The target is the DUF503 domain-containing protein from Anaerolineaceae.

Target sequence: MVIGILTLHIEIPGCRSLKEKRSQIKPVLTRLHREFNLSTAELDLQDHRSQAVIGAALLTSDRNVAQASLMNVLTYFENHWPDLPVLQHQIELI

Starting nanobody, numbered sequentially along the chain: DVQLQASGGGSVQAGGSLRLSCVASQNIFTFRYMGWYRQVPGSQRERVALIYRERLLYAGSVEGRFTISRDNAKNSIYLQMNNLKPEDSAVYYCRAYRSSIYWGQGTQVTVSS

Backbone model:
């Protein structure tokens, strides 16, 4: 049994309010959840106006499947939100 | 360790062109994206252009005038800047991302009217 967690620290250039940030982050979380059938959430920096930490988590029996799926999520994110550059990412397998 | 060296800045009249270069100390295939940022004194660095493996992104103020490109054989990215305006004057920085952010030293671009 493997729990895979992708953490993305992202930049939101030109964002000046928490309301604006929320409006940009919520669709990302919803779309990643829908496209990959995994749990998504904002994990940290909730009070930061121009940065966020978001996460995606999945459960599988195969470590290689977990790693590949989470790398696909990262690539999908980069292709669909190039205006939200990744500052750091991490994949953890538990 | 990653080193990025930016060059090609200089002075030019409005309407002119410049080409910036950024050479990486490692194979640029290892980066998820690279790009150009610029900074005017007293302001935050602003994104000018990013190049991902499959996508390009430009700031609205430079779209249609600037072109980012990649030469894998030379471990370099470029910024071709056409129809330069005085508001394009800034220090330009190269940035790359793999698992963390790397910055190059800046190169000054000055556009006179």
């Amino acid at each position: 049994m493997v729990i895979g967690i992708l953490t993305l620290h992202i930049e939101i250039p030109g964002c000046r309010s928490l309301k604006e940030k929320r409006s940009q982050i919520k669709p990302v979380l919803t779309r990643l959840h829908r496209e990959f059938n995994l749990s998504t959430a904002e994990l940290d920096l909730q009070d930061h106006r121009s940065q966020a930490v978001i996460g995606a988590a999945l459960l599988t029996s195969d470590r290689n499947v977990a790693q590949a799926s989470l790398m696909n999520v990262l690539t999908y994110f980069e292709n669909h939100w190039p205006d939200l550059p990744v500052l750091q990412h991490q994949i953890e397998l538990i | 360790d990653v080193q990025l060296q930016a060059s090609g800045g200089g002075s030019v009249q409005a309407g002119g062109s410049l080409r910036l270069s950024c050479v990486a100390s490692q194979n640029i295939f290892t980066f998820r994206y690279m790009g150009w940022y610029r900074q005017v004194p007293g302001s935050q660095r602003e994104r000018v252009a990013l190049i991902y493996r499959e996508r390009l992104l430009y700031a609205g103020s430079v779209e249609g005038r600037f072109t980012i490109s990649r030469d894998n054989a030379k471990n370099s990215i470029y910024l071709q800047m056409n129809n330069l305006k005085p508001e394009d004057s800034a220090v330009y920085y190269c940035r790359a991302y793999r698992s963390s952010i790397y910055w190059g030293q800046g190169t000054q671009v000055t556009v006179s009217s």

The structures and binding effects that follow may be plausible, but all are computed and none is measured.

## Candidate 1: L57F, I101V

The L57F, I101V variant's engagement with the target likely fades sharply. In the starting binder, L57 in CDR2 rests against the target's loop residue D83, and I101 in CDR3 against its strand residue L87. One side chain grows and the other shrinks, and the model finds no reliable placement for the binder, so neither change can be judged alone. The starting design remains the running best.

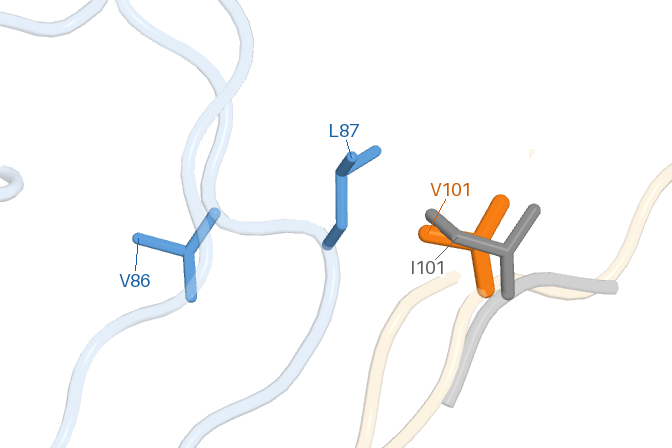
I101V near target V86 and L87, with the old side chain gray, the new one orange and target residues blue. These views use one predicted model apiece and draw its polar contacts as dashes; a bond that most other predictions lack is treated as absent in the text.

## Candidate 2: Y33S, I101V

Swapped into the running best, Y33S and I101V boost predicted binding. Y33 in CDR1 lies against target P85 and hydrogen-bonds to the V86 backbone, whereas the small serine makes no lasting contact. The binder shifts, and V101 meets target Q88 instead of L87.

Binder Y52 takes over the contacts with P85 and the V86 backbone, giving up its hydrogen bond to target P82. Framework R47 trades a hydrogen bond to the target's D83 backbone for a salt bridge with E11, and binder R32 loses its hydrogen bond to target T75. Removing a bulky ring may allow this better seating, though neither change is tested alone. Both are carried forward.

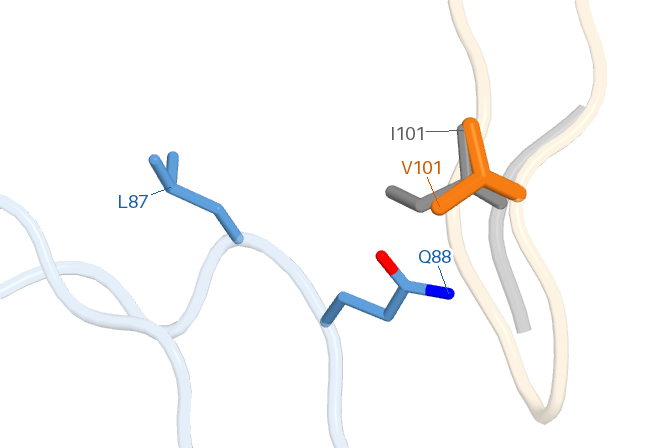
I101V beside target L87 and Q88, with the old binder laid onto the new pose.

## Candidate 3: L57F, S99T

In this model, L57F and S99T appear to leave the binder better at binding the target. In the shifted pose L57 touches target P85, and phenylalanine extends that contact to P13 and D83. Flat aromatic rings sit well against prolines, which may explain the gain despite binder Y52 losing its hydrogen bond to target V86. In CDR3, serine and threonine alike only graze target H89.

Both changes are kept. L57F also appears in candidate 1, so its value may depend on the surrounding residues.

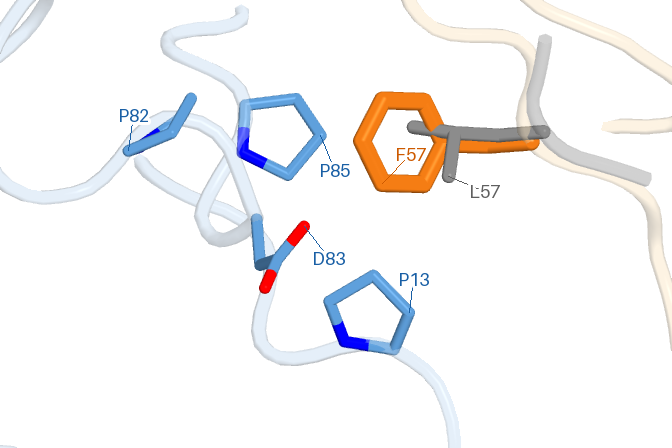
L57F among target P13, P82, D83 and P85.

## Candidate 4: F57L, V101I

The F57L, V101I variant's engagement likely falls steeply. Leucine still reaches target P13 and P85 but loses D83, while isoleucine touches target Q88 just as valine does. Binder Y52 regains its hydrogen bond to target V86. The lost ring may matter, but these modest differences do not explain so large a drop. Neither change is kept.

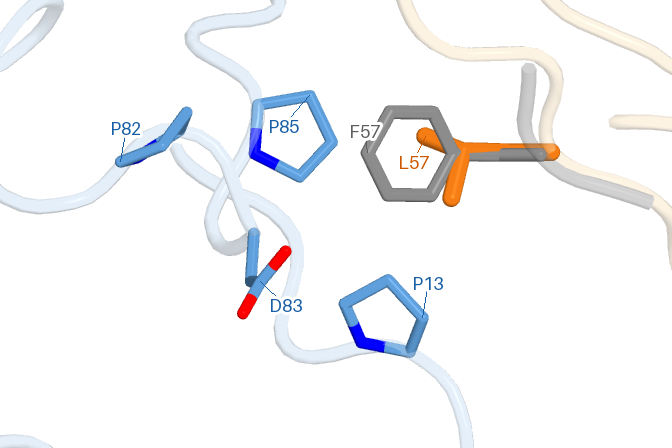
F57L among target P13, P82, D83 and P85.

## Candidate 5: R32E, Y52F, R53Y, Y97T

Introduced together, R32E, Y52F, R53Y and Y97T are predicted to impair binding severely, and no dependable pose emerges. Binder R32 forms a salt bridge with the target's helix residue E78, which a glutamate would probably repel. R53 in CDR2 hydrogen-bonds to target E78 and N79, and Y52 covers P82, P85 and V86. Y97 in CDR3 lies along the target strand from V86 to H89, a span threonine is unlikely to cover. Any of these changes could contribute, and all are dropped.

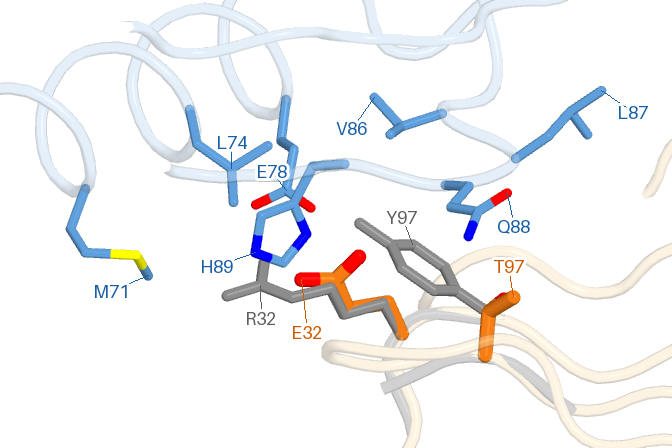
Y97T and R32E near target L74, E78 and V86 to H89, laid onto the earlier pose.

## Candidate 6: R32S, Y52N

In this model, R32S and Y52N appear to leave the binder far worse at binding, with its position unresolved. Serine lacks the charge that pairs R32 with target E78 and the length that reaches L74. Asparagine offers little surface for the target prolines beneath Y52. The running best stands.

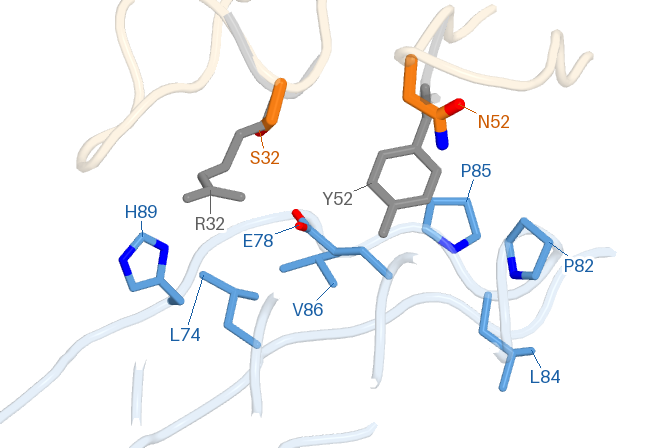
Y52N and R32S near target L74, E78, P82, P85 and V86, laid onto the earlier pose.

## Candidate 7: Y52D, Y97W

The Y52D, Y97W variant's engagement likely weakens greatly, and its placement is uncertain. Aspartate would bring a charge to the largely nonpolar target patch of P82, P85 and V86. Tryptophan stays aromatic but is bulkier and lacks a hydroxyl, so it may not reproduce Y97's hydrogen bonds with target H89. Both are set aside.

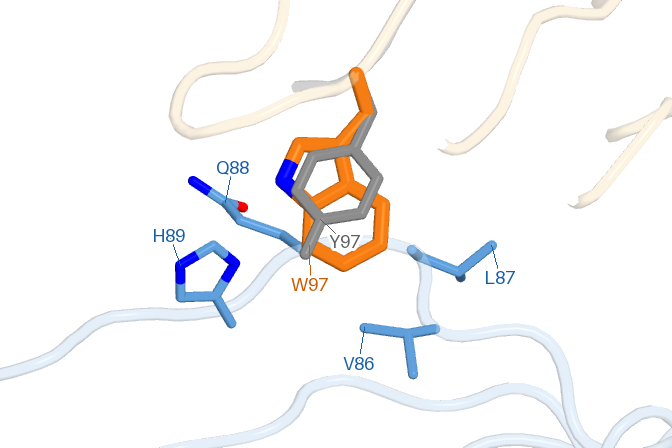
Y97W beside target V86 to H89, laid onto the earlier pose.

## Candidate 8: F57K, Y97S

Placed in the running best, F57K and Y97S sharply reduce predicted binding and leave no trustworthy pose. Lysine could in principle pair with target D83, but it gives up the ring against P13 and P85. Serine keeps a hydroxyl, probably on too short a side chain to replace Y97 along the target strand. Neither is retained.

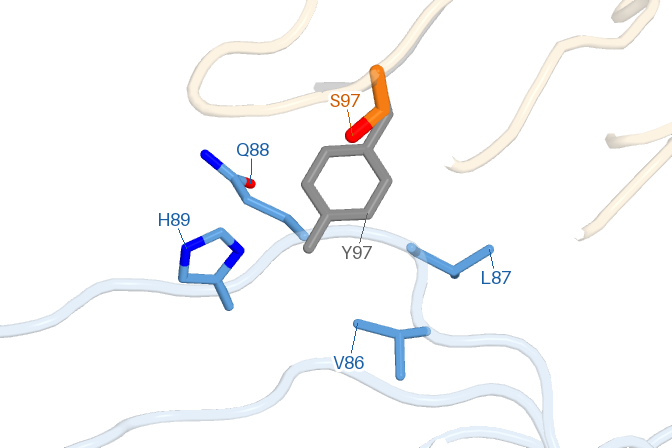
Y97S beside target V86 to H89, laid onto the earlier pose.

## Candidate 9: R53N, R55I, Y97T, R98T

R53N, R55I, Y97T and R98T appear to leave the modelled binder much worse at binding, without a settled position. R53 contacts target E78 and N79, R55 forms a salt bridge with D83, and R98 only brushes H89. Removing these arginines may weaken attraction to the acidic site, while Y97T again removes the ring on the strand. The effects cannot be separated, and the running best is unchanged.

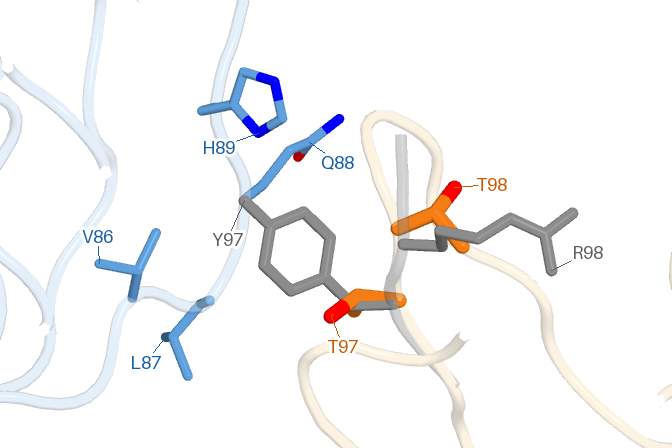
Y97T and R98T near target V86 to H89, laid onto the earlier pose.

## Candidate 10: Y52K, F57Q

The Y52K, F57Q variant's engagement likely drops a long way, and the model cannot place it reliably. Both original CDR2 rings touch target P85, with Y52 also reaching P82 and F57 reaching P13. Flexible polar side chains are probably poor covers for these prolines. Both rings stay.

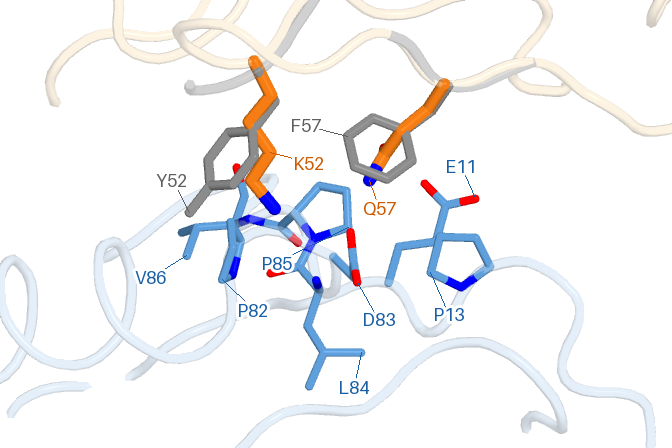
Y52K and F57Q near target P13, P82, D83, P85 and V86, laid onto the earlier pose.

## Candidate 11: F29S, T30S, R53K, E54G

Swapped into the running best, F29S, T30S, R53K and E54G improve predicted binding. Lysine preserves R53's contact with target E78 and its hydrogen bond to N79, but loses the bond to the E78 backbone. Binder positions 29, 30 and 54 make no persistent target contact before or after, so the contacts do not explain the gain. Removing E54's charge near an acidic surface might help, as might altered loop flexibility. All four are carried forward.

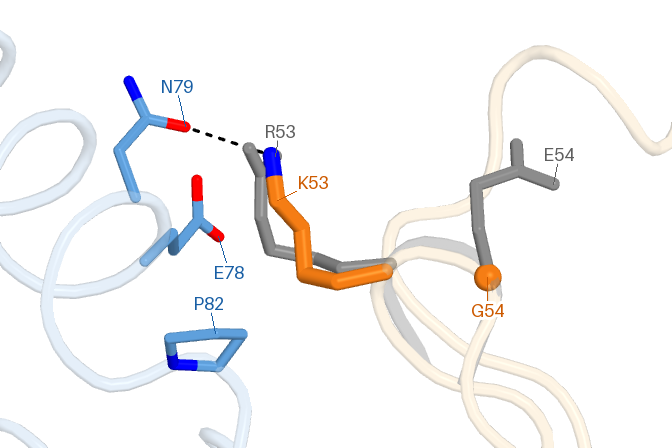
R53K and E54G near target E78, N79 and P82.

## Candidate 12: K53D, V101I

In this model, K53D and V101I appear to leave the binder far poorer at binding, with no credible pose. Aspartate is short and negative, and would face target E78 where lysine is long and positive. Repulsion is a reasonable suspect, but V101I, beside target Q88, also features in candidate 4's decline. Both are discarded.

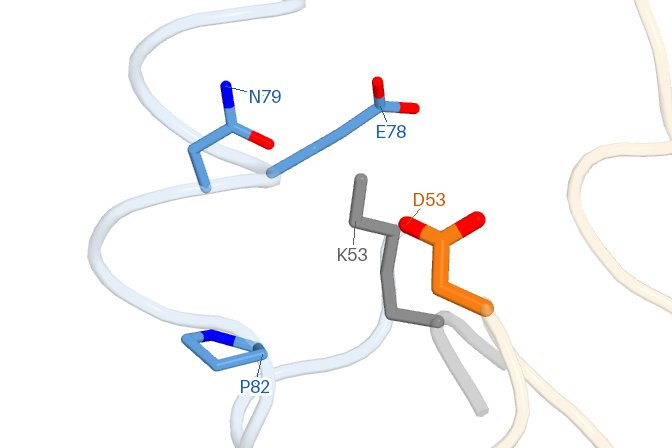
K53D near target E78, N79 and P82, laid onto the earlier pose.

## Candidate 13: S30T, S33T, F57H, T99S

The S30T, S33T, F57H, T99S variant's engagement likely fades. Histidine keeps target P13 and P85 but loses D83, while positions 30 and 99 remain peripheral. T33 adds a hydrogen bond to the target's V86 backbone, and binder Y52 and K53 newly touch target L84 and P82, respectively. The smaller, more polar ring at 57 may cost more than these additions return. None of the changes is kept.

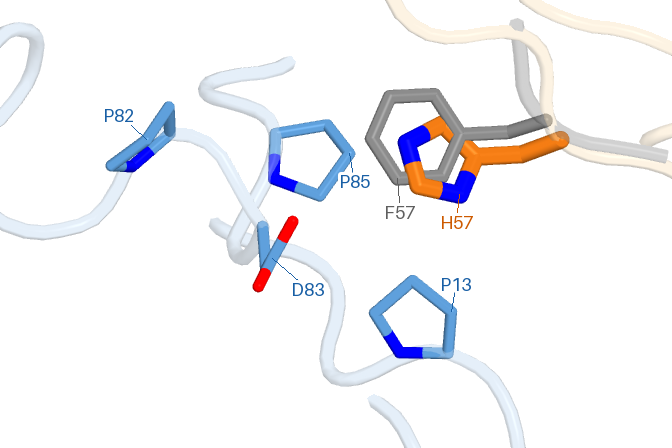
F57H among target P13, P82, D83 and P85.

## Candidate 14: Y52F, R55G

Made in the running best, Y52F and R55G are expected to impair binding heavily, and the pose becomes uncertain. Phenylalanine removes only the hydroxyl from the ring over target P82, P85 and V86. Glycine removes the whole side chain that meets P82 from position 55, and may loosen CDR2. Either could be responsible, and neither is adopted.

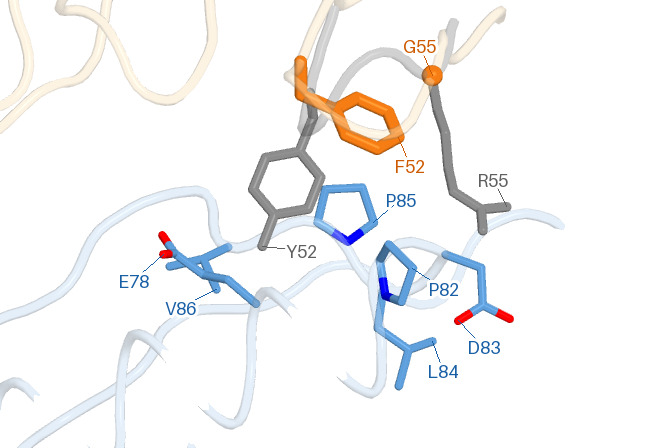
Y52F and R55G near target P82, D83, P85 and V86, laid onto the earlier pose.

## Candidate 15: L50I, R95I

L50I and R95I appear to leave the modelled binder much worse at binding. L50 in CDR2 sits against target P85, whereas the differently branched isoleucine only skims P85 and L87. R95 in CDR3 hydrogen-bonds to the target's L87 backbone, which an isoleucine side chain cannot do. Binder K53 also exchanges its hydrogen bond to target N79 for a salt bridge with E78. Looser packing and the lost backbone bond plausibly add up, and the running best holds.

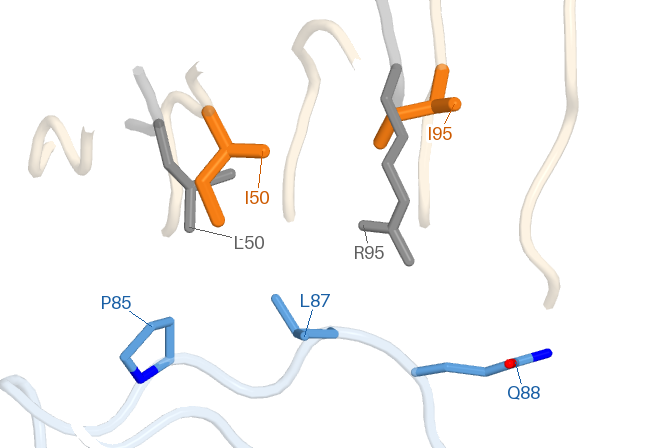
L50I and R95I near target P85, L87 and Q88.

## Candidate 16: F57L, Y97H

The F57L, Y97H variant's engagement likely declines. Leucine retains only target P85, losing P13 and D83. Histidine preserves much of Y97's role, lying along target L87 to H89, hydrogen-bonding to H89 and adding a bond to the V86 backbone. Binder R32 also reaches H89. Reduced coverage at 57 is a plausible cause, though histidine may contribute. Neither change is carried forward.

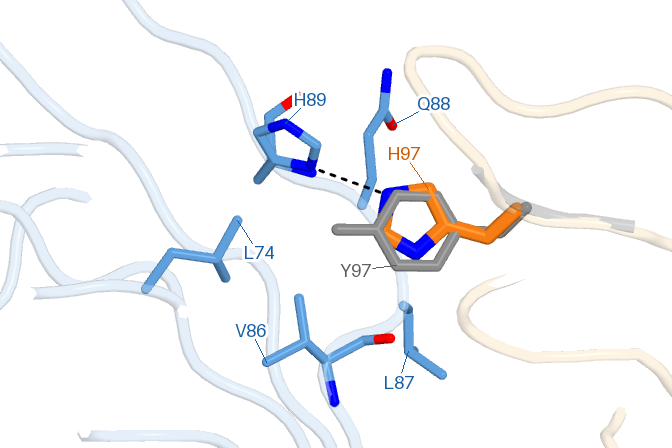
Y97H near target L74 and V86 to H89.

## Candidate 17: S33Y, F57L, T99K, S100D

Swapped into the running best, S33Y, F57L, T99K and S100D greatly impair predicted binding, leaving no reliable placement. Tyrosine restores bulk where S33 just grazes target V86, possibly crowding the shifted pose. Leucine again removes the ring over target P13, D83 and P85, and the other changes put charges at CDR3 positions with little or no target contact. All four are dropped.

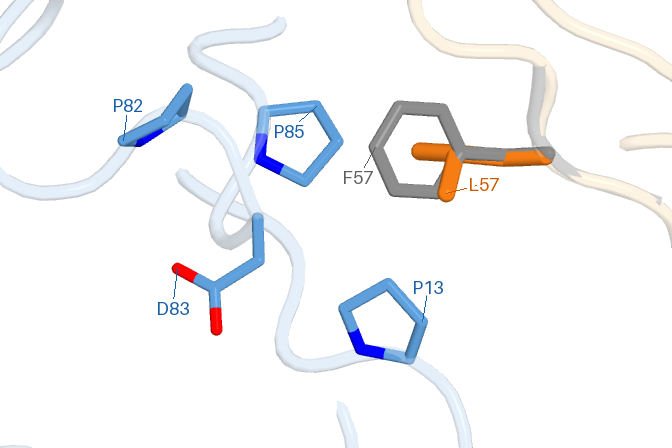
F57L among target P13, P82, D83 and P85, laid onto the earlier pose.

## What the predictions favor

Candidate 11 is the best overall, with a confidently modelled interface and far better predicted binding than the start. It carries F29S, T30S, Y33S, R53K, E54G, L57F, S99T and I101V.

Final sequence: DVQLQASGGGSVQAGGSLRLSCVASQNISSFRSMGWYRQVPGSQRERVALIYKGRLFYAGSVEGRFTISRDNAKNSIYLQMNNLKPEDSAVYYCRAYRTSVYWGQGTQVTVSS

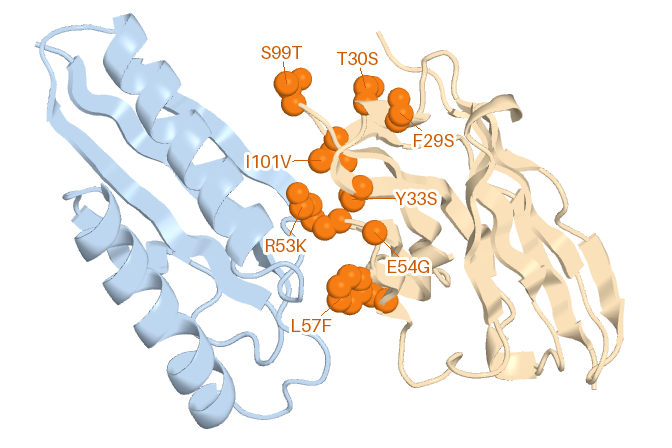
The final complex, with the target pale blue, the binder pale orange and side chains that differ from the start as orange spheres.

Because every candidate combines changes, the preferences at single positions are inferences. The predictions favor covering the target's loop prolines, P13, P82 and P85, with aromatic rings at binder positions 52 and 57, supported by L50 and R55. Along the target strand from V86 to H89, they favor Y97 for packing and hydrogen bonding, R95 for the L87 backbone, and a compact valine at 101 against Q88. Long, positive side chains suit the acidic residues, with binder R32 and K53 at target E78 and R47 at E11. A small residue at binder position 33 accompanies the preferred pose.

The predictions argue against acidic side chains facing target E78, polar replacements for the CDR2 rings, and small residues at binder position 97.